# Side-chain substitutions in a minibinder against adenosylcobinamide kinase

The target is adenosylcobinamide kinase from Thermotogales.

Target sequence: MITLITGGMKCGKSSFALKYILSKNYKNRAFLATAVPFDEDMRRKIEKHRIERGNLFETFEEPLNIAGTLKKIDENYEVILFECLTTYLGNLYYYNVDVEKYVSDFVGVISSMKSDIVIVTNEVGWSIVPENNLARKYAETLGKINSKIASFSDRVYVVISGISVRIK

Starting minibinder: HMTPLEREQAFFRLAQRYADEMQAVDILGGDADLTAEEIDAKLIRDMRALGFSDDEIQFVIRVFS

Computed backbone of the complex, before any changes:
Amino acid sequence: MITLITGGMKCGKSSFALKYILSKNYKNRAFLATAVPFDEDMRRKIEKHRIERGNLFETFEEPLNIAGTLKKIDENYEVILFECLTTYLGNLYYYNVDVEKYVSDFVGVISSMKSDIVIVTNEVGWSIVPENNLARKYAETLGKINSKIASFSDRVYVVISGISVRIK
Amino acid sequence: HMTPLEREQAFFRLAQRYADEMQAVDILGGDADLTAEEIDAKLIRDMRALGFSDDEIQFVIRVFS
């Protein structure tokens, strides 16, 4: 099952994604973070905090090879939380890789995998976008990716002001 | 002068750092090293120092928070 969760800035979509998964009877859960390690002290605090509060997810950090990582952990977890398309696309630009190839590989994997996946993204279609090429290029690309994934997702949620609405 | 590629890479490096710091505030609350206000101020300072416009800075805040 493929679930896409979208929303605007500070709308509560990560909190909703977590609550959504924890409300199910999954026996094991993976968290696939697209984080780039900028501050290892901060990351250690986050990991320690999660362990102290009960280790509800097995965490995997992967900034680039998302398709490969999903193939490795597919079937080993009943659900995978992927956070998030926003930072994943940012990583693709930061590392100057073939964006279209990476996205195509990602779409291919999630379309065929056995585990449930919950994908968090940002809604860019309602926002004012600066006229500069950088922000426009990013927003248009993310919008196309979101639309593509939504088209074959089983469920799509929009989070608005902390309230979720199922739109597919 | 940054090349267009270097400028793009700097933009997304700062956007990713900002996203990570804001996620840490959401998870850690009062245990976080920085407040949301301090994270915003740091982003604004660092992006201005690299010559990004206020519109570009606000885009990062809106999309990567």
């Amino acid at each position: 099952m493929i679930t896409l969760i979208t929303g605007g800035m500070k709308c509560g979509k990560s909190s909703f994604a977590l609550k959504y998964i924890l409300s199910k009877n999954y026996k094991n859960r993976a968290f696939l973070a697209t984080a780039v390690p900028f501050d290892e002290d901060m990351r250690r605090k986050i990991e320690k905090h999660r362990i102290e509060r009960g280790n509800l997810f097995e965490t995997f950090e992967e900034p680039l090879n998302i398709a490969g990582t999903l193939k490795k952990i597919d079937e080993n977890y009943e659900v995978i939380l992927f956070e998030c398309l926003t930072t994943y696309l940012g990583n693709l630009y930061y590392y100057n890789v073939d964006v279209e190839k990476y996205v195509s590989d990602f779409v291919g994997v999630i379309s065929s995998m056995k585990s449930d996946i919950v994908i968090v993204t940002n809604e860019v279609g309602w926002s004012i976008v600066p006229e500069n090429n950088l922000a426009r290029k990013y927003a248009e690309t993310l919008g196309k990716i979101n639309s593509k994934i939504a088209s074959f997702s089983d469920r799509v949620y929009v989070v608005i002001s902390g309230i979720s609405v199922r739109i597919k | 002068h940054m090349t267009p590629l270097e400028r793009e890479q700097a933009f997304f490096r700062l956007a990713q750092r900002y996203a990570d710091e804001m996620q840490a505030v959401d998870i850690l609350g009062g245990d976080a090293d920085l407040t949301a206000e301090e994270i915003d101020a740091k982003l604004i300072r660092d992006m201005r120092a690299l010559g990004f416009s206020d519109d570009e800075i606000q885009f990062v805040i809106r999309v990567f928070s």

All structures and binding effects here are model predictions, not experimental findings.

1. Gln9→Tyr replaces a first-helix glutamine of the binder that lies against the target's Tyr94 and hydrogen-bonds to its backbone. Predicted binding is reduced, so the starting design remains the template, the best design so far. Tyrosine still touches Tyr94 but loses the hydrogen bond, and nearby contacts with target Tyr93 and Asn96 go too, which may explain the cost.

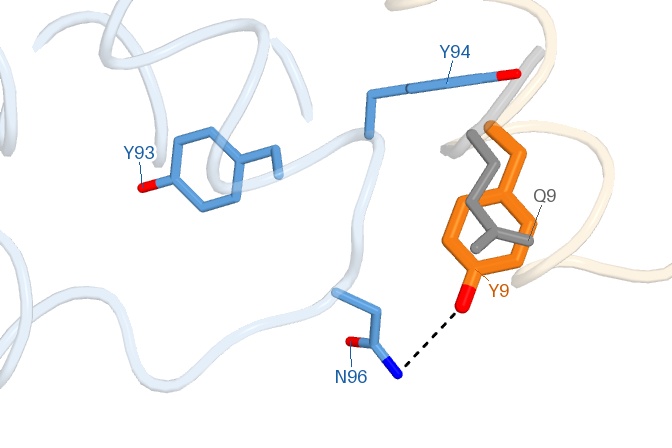
Gln9→Tyr near target Tyr93, Tyr94 and Asn96, with the old side chain gray, the new one orange and target residues blue. In every panel, a dashed line is a polar contact in that particular model; the text counts only contacts that most of the models share.

2. Asp20→Asn alters a first-helix residue that only grazes target Ala35, Val36 and Phe38. The mutant outperforms the template in the prediction and replaces it. Asparagine makes little contact itself, but binder Glu21, Met22 and Asp26 now reach target Lys45, Lys10 and Gly12, respectively, while a few other contacts lapse. Removing the charge may let the helix settle differently.

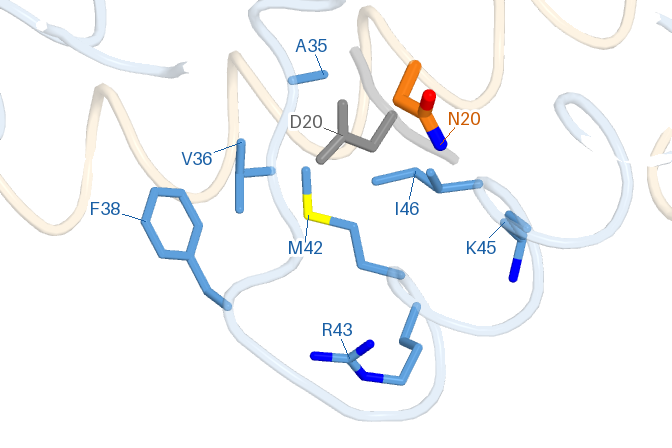
Asp20→Asn with target Ala35, Val36, Phe38, Met42, Lys45 and Ile46.

3. Asp55→Glu lengthens a third-helix side chain that has no consistent target contact in this template. The computed comparison is a tie, and the template stays. Glutamate just brushes target Pro130, probably too lightly to matter.

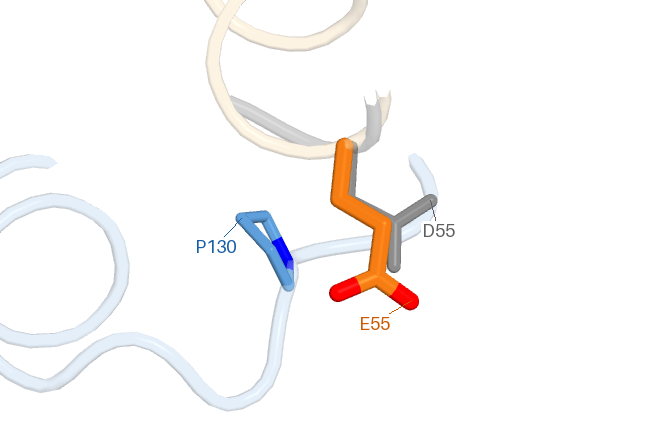
Asp55→Glu beside target Pro130.

4. Phe11→Tyr/Glu21→Ala/Asp55→Leu changes a ring resting on target Leu134, a glutamate salt-bridged to target Lys45, and the same free aspartate. With these substitutions, binding is predicted to be far poorer. Tyr11 keeps Leu134, while Ala21 and Leu55 touch target Met42 and Pro130. The salt bridge disappears, as does a hydrogen bond from binder Asp26 to the backbone of target Lys13. Either loss could matter, but no single substitution can be blamed.

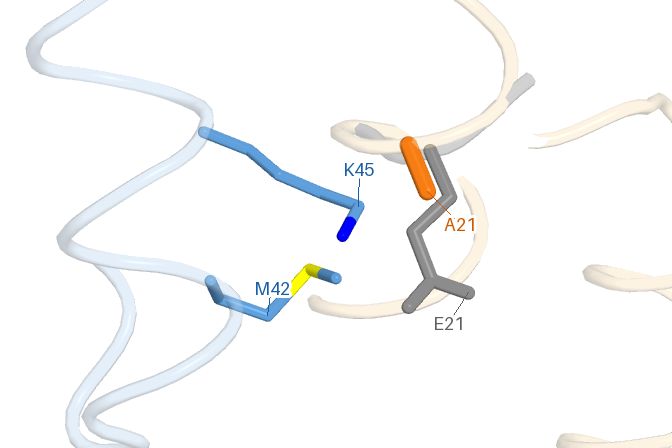
Glu21→Ala with target Met42 and Lys45.

5. Phe12→His swaps a first-helix ring nestled among target Gly90, Tyr93, Leu134 and Tyr138. The mutant is predicted to be much less able to bind. Of those partners, histidine keeps only Tyr93, though it adds Tyr94. A smaller, polar ring seems a poor fit for this largely hydrophobic pocket.

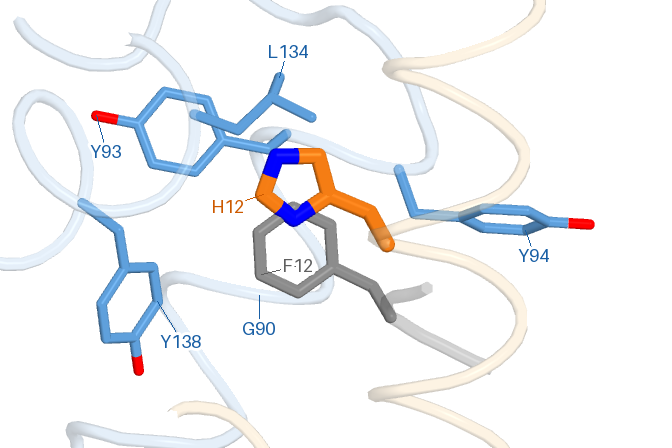
Phe12→His among target Gly90, Tyr93, Tyr94, Leu134 and Tyr138.

6. Arg13→Lys exchanges one positive side chain for another where the first helix meets target Phe38. The substitution comes out as affinity-neutral in the model and is not kept. Lysine also lies against Phe38, suggesting that either hydrocarbon stem will serve.

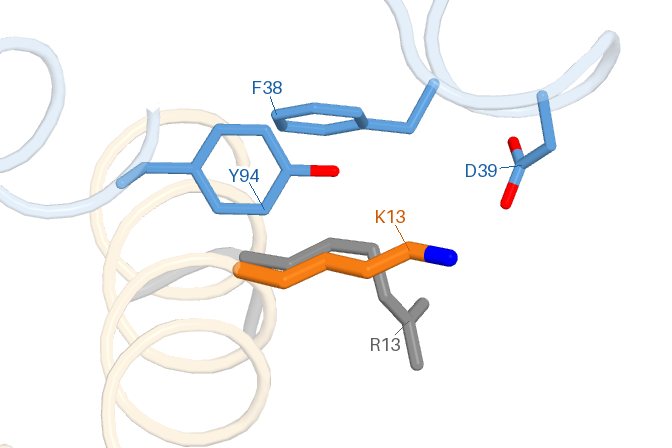
Arg13→Lys near target Phe38, Asp39 and Tyr94.

7. Gln16→Asn shortens a first-helix amide that touches target Ala35, Phe38 and Met42 and hydrogen-bonds to Asn91. Predicted binding improves, and this becomes the template. Asparagine keeps the Asn91 bond, adds one to the backbone of target Thr87, and sits against Thr87 and Gly90. The shorter reach appears to place the amide where it can serve both polar partners.

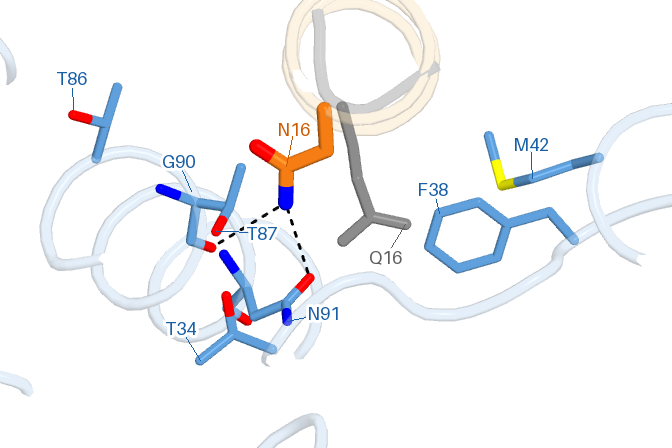
Gln16→Asn with target Phe38, Met42, Thr87, Gly90 and Asn91.

8. Arg13→Met removes the charge from a side chain now lying against target Phe38 and Tyr94. In the model, the mutant performs like the template, which stays. Methionine touches only Tyr94, so neither the charge nor the Phe38 contact seems essential here.

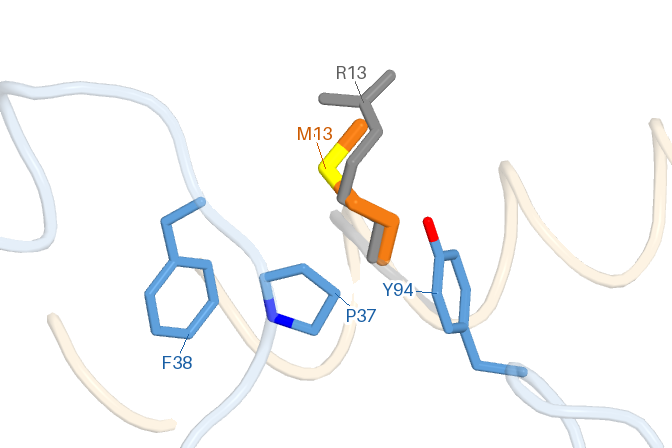
Arg13→Met near target Pro37, Phe38 and Tyr94.

9. Arg13→Gln/Lys42→Gln/Phe59→Val changes that arginine, a second-helix lysine close to the like-charged target Lys45, and a third-helix ring spanning target Pro130, Ala135, Tyr138 and Ala139. The predicted advantage goes to the template. Gln13 keeps both aromatic partners and Gln42 makes no lasting contact, while Val59 cannot reach Tyr138 or Ala139. Binder Glu8 also loses its salt bridge to target Lys137. The smaller side chain at 59 is a plausible cause, though it is not tested alone.

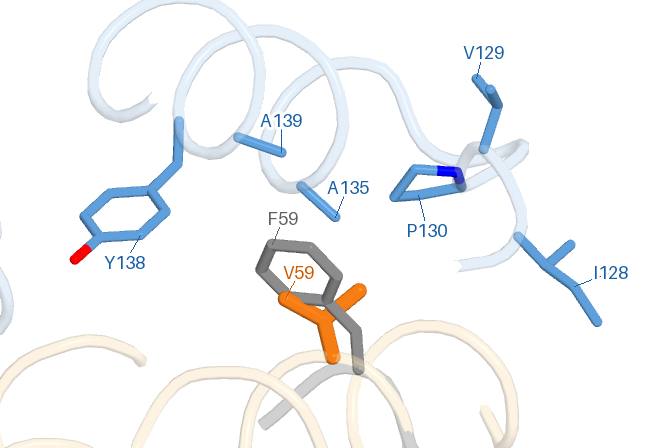
Phe59→Val with target Pro130, Ala135, Tyr138 and Ala139.

10. Leu28→Arg replaces a leucine late in the first helix that leans on target His49. Binding is expected to be comparable, and the template is unchanged. Arginine forms a salt bridge with target Glu52 but also approaches the positive Lys48, so attraction and repulsion may cancel.

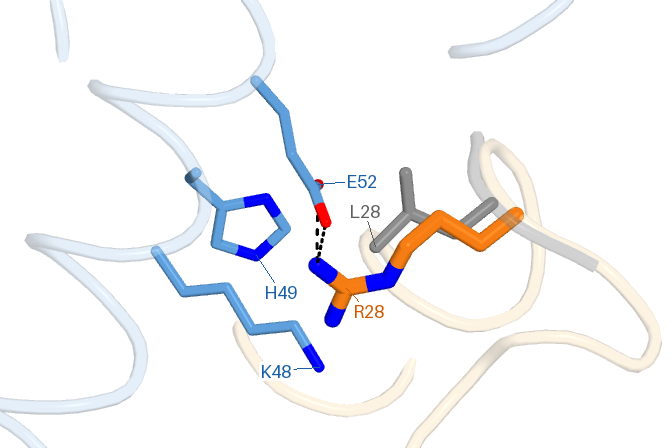
Leu28→Arg near target Lys48, His49 and Glu52.

11. Ala24→Asp puts an acid in place of a first-helix methyl group that also touches target His49. The mutant is predicted to be just as able to bind and is set aside. Aspartate gains a hydrogen bond to His49, which perhaps only repays the cost of shedding water.

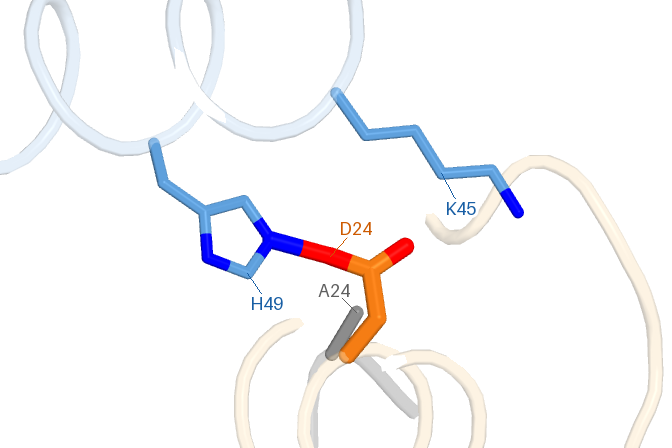
Ala24→Asp with target Lys45 and His49.

12. Phe12→Tyr adds a hydroxyl to the ring held by target Gly90, Tyr93, Leu134 and Tyr138. The model calls it affinity-neutral, and phenylalanine stays. Tyrosine retains all of these partners, suggesting that the pocket accepts a hydroxyl as long as the six-membered ring remains.

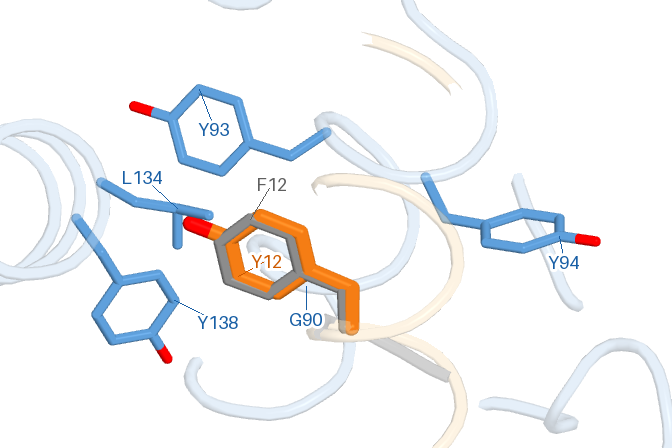
Phe12→Tyr among target Gly90, Tyr93, Tyr94, Leu134 and Tyr138.

13. Phe12→Val puts a small, branched side chain in the same pocket. Computed binding is reduced. Valine touches target Gly90, Tyr93, Tyr94 and Leu134 but falls short of Tyr138. Hydrophobicity alone appears insufficient without the ring's size and shape.

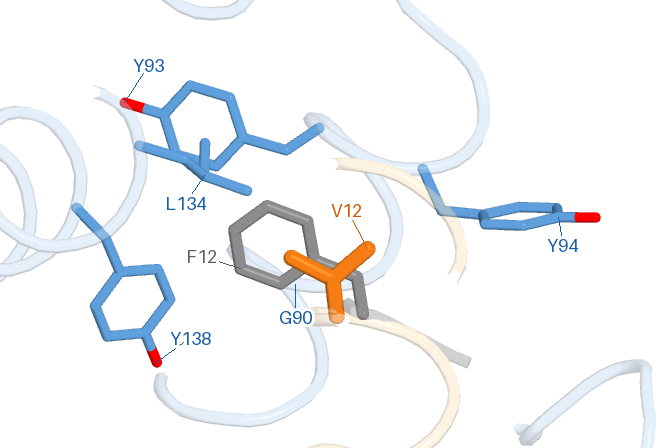
Phe12→Val among target Gly90, Tyr93, Tyr94, Leu134 and Tyr138.

14. Glu8→Gln/Arg13→Met/Gln23→Arg changes three first-helix residues. Glu8 touches target Leu134 and pairs with Lys137, Arg13 lies on target Phe38 and Tyr94, and Gln23 hydrogen-bonds to target Glu83. The mutant is predicted to outperform the template, and all three substitutions carry forward. Gln8 trades its salt bridge for hydrogen bonds to target Asn96 and the Tyr93 backbone. Arg23 touches target Ser14 and Glu83 and forms a salt bridge with Glu47, despite the nearby Arg44. Met13 keeps both aromatic partners and made no difference alone, so the gain probably comes from position 8, position 23 or both.

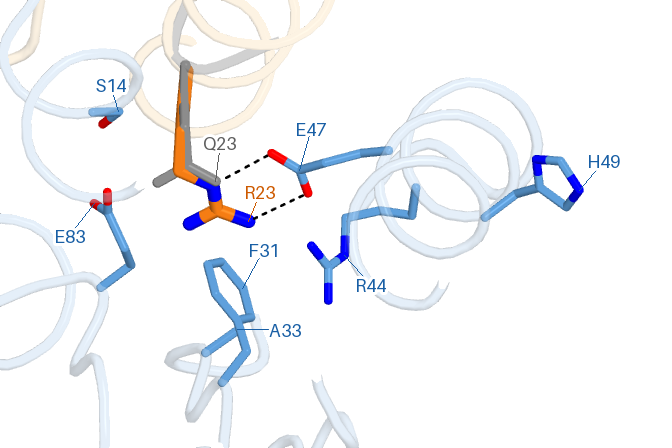
Gln23→Arg with target Ser14, Arg44, Glu47 and Glu83.

15. Gln8→Met/Phe12→Ile/Ala24→His replaces the glutamine bonded to target Tyr93 and Asn96, the pocket ring, and an alanine now skimming target Glu47. The template holds a large predicted advantage. Met8 loses both hydrogen bonds, Ile12 misses target Tyr93 and Leu134, and His24 touches target His49. Binder Asn16 also loses its bond to target Thr87. The result fits the apparent need for a large ring at 12, but the effects cannot be separated.

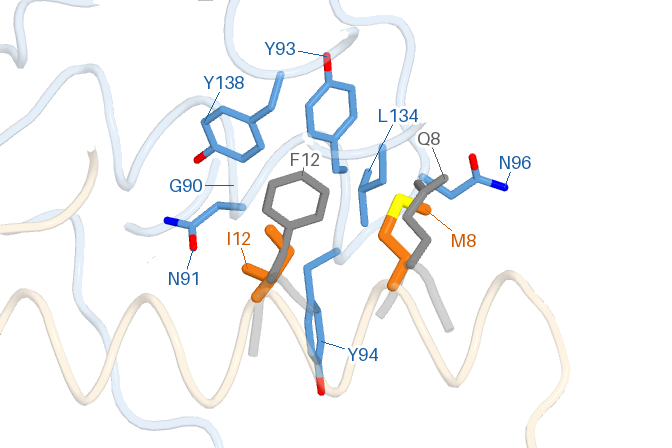
Phe12→Ile/Gln8→Met with target Gly90, Tyr93, Tyr94, Asn96, Leu134 and Tyr138.

16. Glu21→Thr/Asp26→Arg/Ile27→Lys alters the far end of the first helix. Glu21 now only grazes target Glu40 and Arg43, and Ile27 rests on target Ser14, Leu18 and Glu47. Asp26 hydrogen-bonds to the backbone of target Lys13, Ser14 and Ser15, and to the Ser15 side chain. Binding is predicted to be poorer, so the template stands. All three new residues make only glancing contact, the binder shifts, and its Met22, Asp40 and Ser65 lose interactions with target Lys10. Backbone NH groups suit a carboxylate far better than an arginine, making position 26 a likely but unproven contributor.

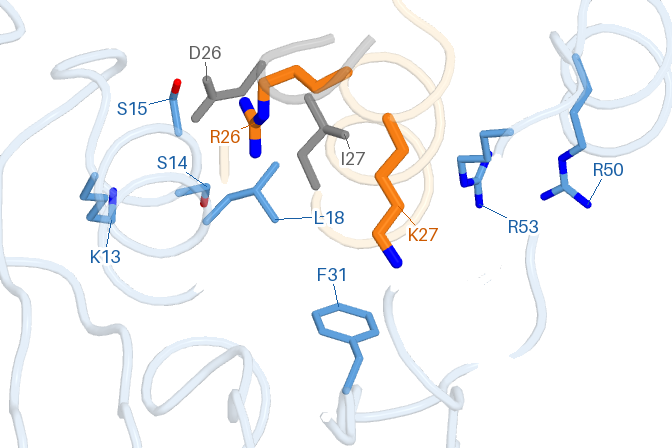
Ile27→Lys/Asp26→Arg with target Lys13, Ser14, Ser15, Leu18, Phe31 and Arg53.

The best design overall is mutant 14, which carries Glu8→Gln/Arg13→Met/Gln16→Asn/Asp20→Asn/Gln23→Arg. It is predicted to bind far better than the starting design, with a confidently modelled interface.

Final minibinder: HMTPLERQQAFFMLANRYANEMRAVDILGGDADLTAEEIDAKLIRDMRALGFSDDEIQFVIRVFS

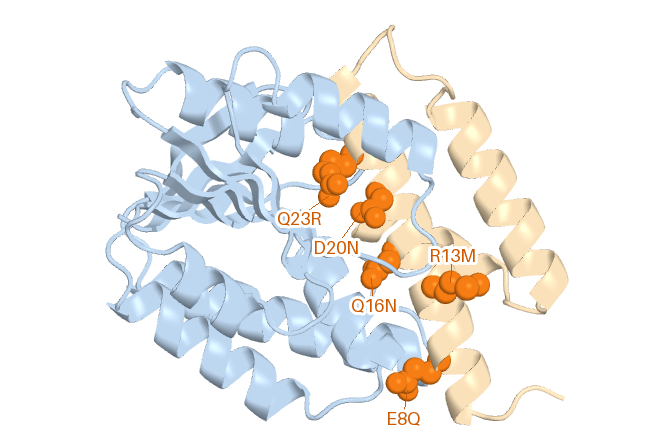
The final complex, with the target pale blue, the binder pale orange and side chains that differ from the start as orange spheres.

Against this target, the predictions favor phenylalanine or tyrosine at binder position 12, filling the pocket formed by target Gly90, Tyr93, Leu134 and Tyr138. Binder Phe59 and Phe64 also meet Tyr138, although the case for a ring at 59 rests on one combined mutant and 64 is untested.

Around these rings, the predictions favor neutral amides in the binder: glutamine at 9 beside target Tyr94, asparagine at 16 bonding to target Thr87 and Asn91, and asparagine over aspartate at 20. Support from combined substitutions extends to Gln8 by target Tyr93 and Asn96, Arg23 facing target Glu47, Asp26 against the backbone of target Lys13 to Ser15, and Ile27 on target Leu18.

Binder position 13 accepts arginine, lysine or methionine, and the single substitutions at 24, 28 and 55 bring no predicted gain, even when they add a hydrogen bond or salt bridge. The changes to avoid are histidine or branched aliphatic side chains at 12, tyrosine at 9 and, less certainly, a small residue at 59 or positive charges at 26 and 27.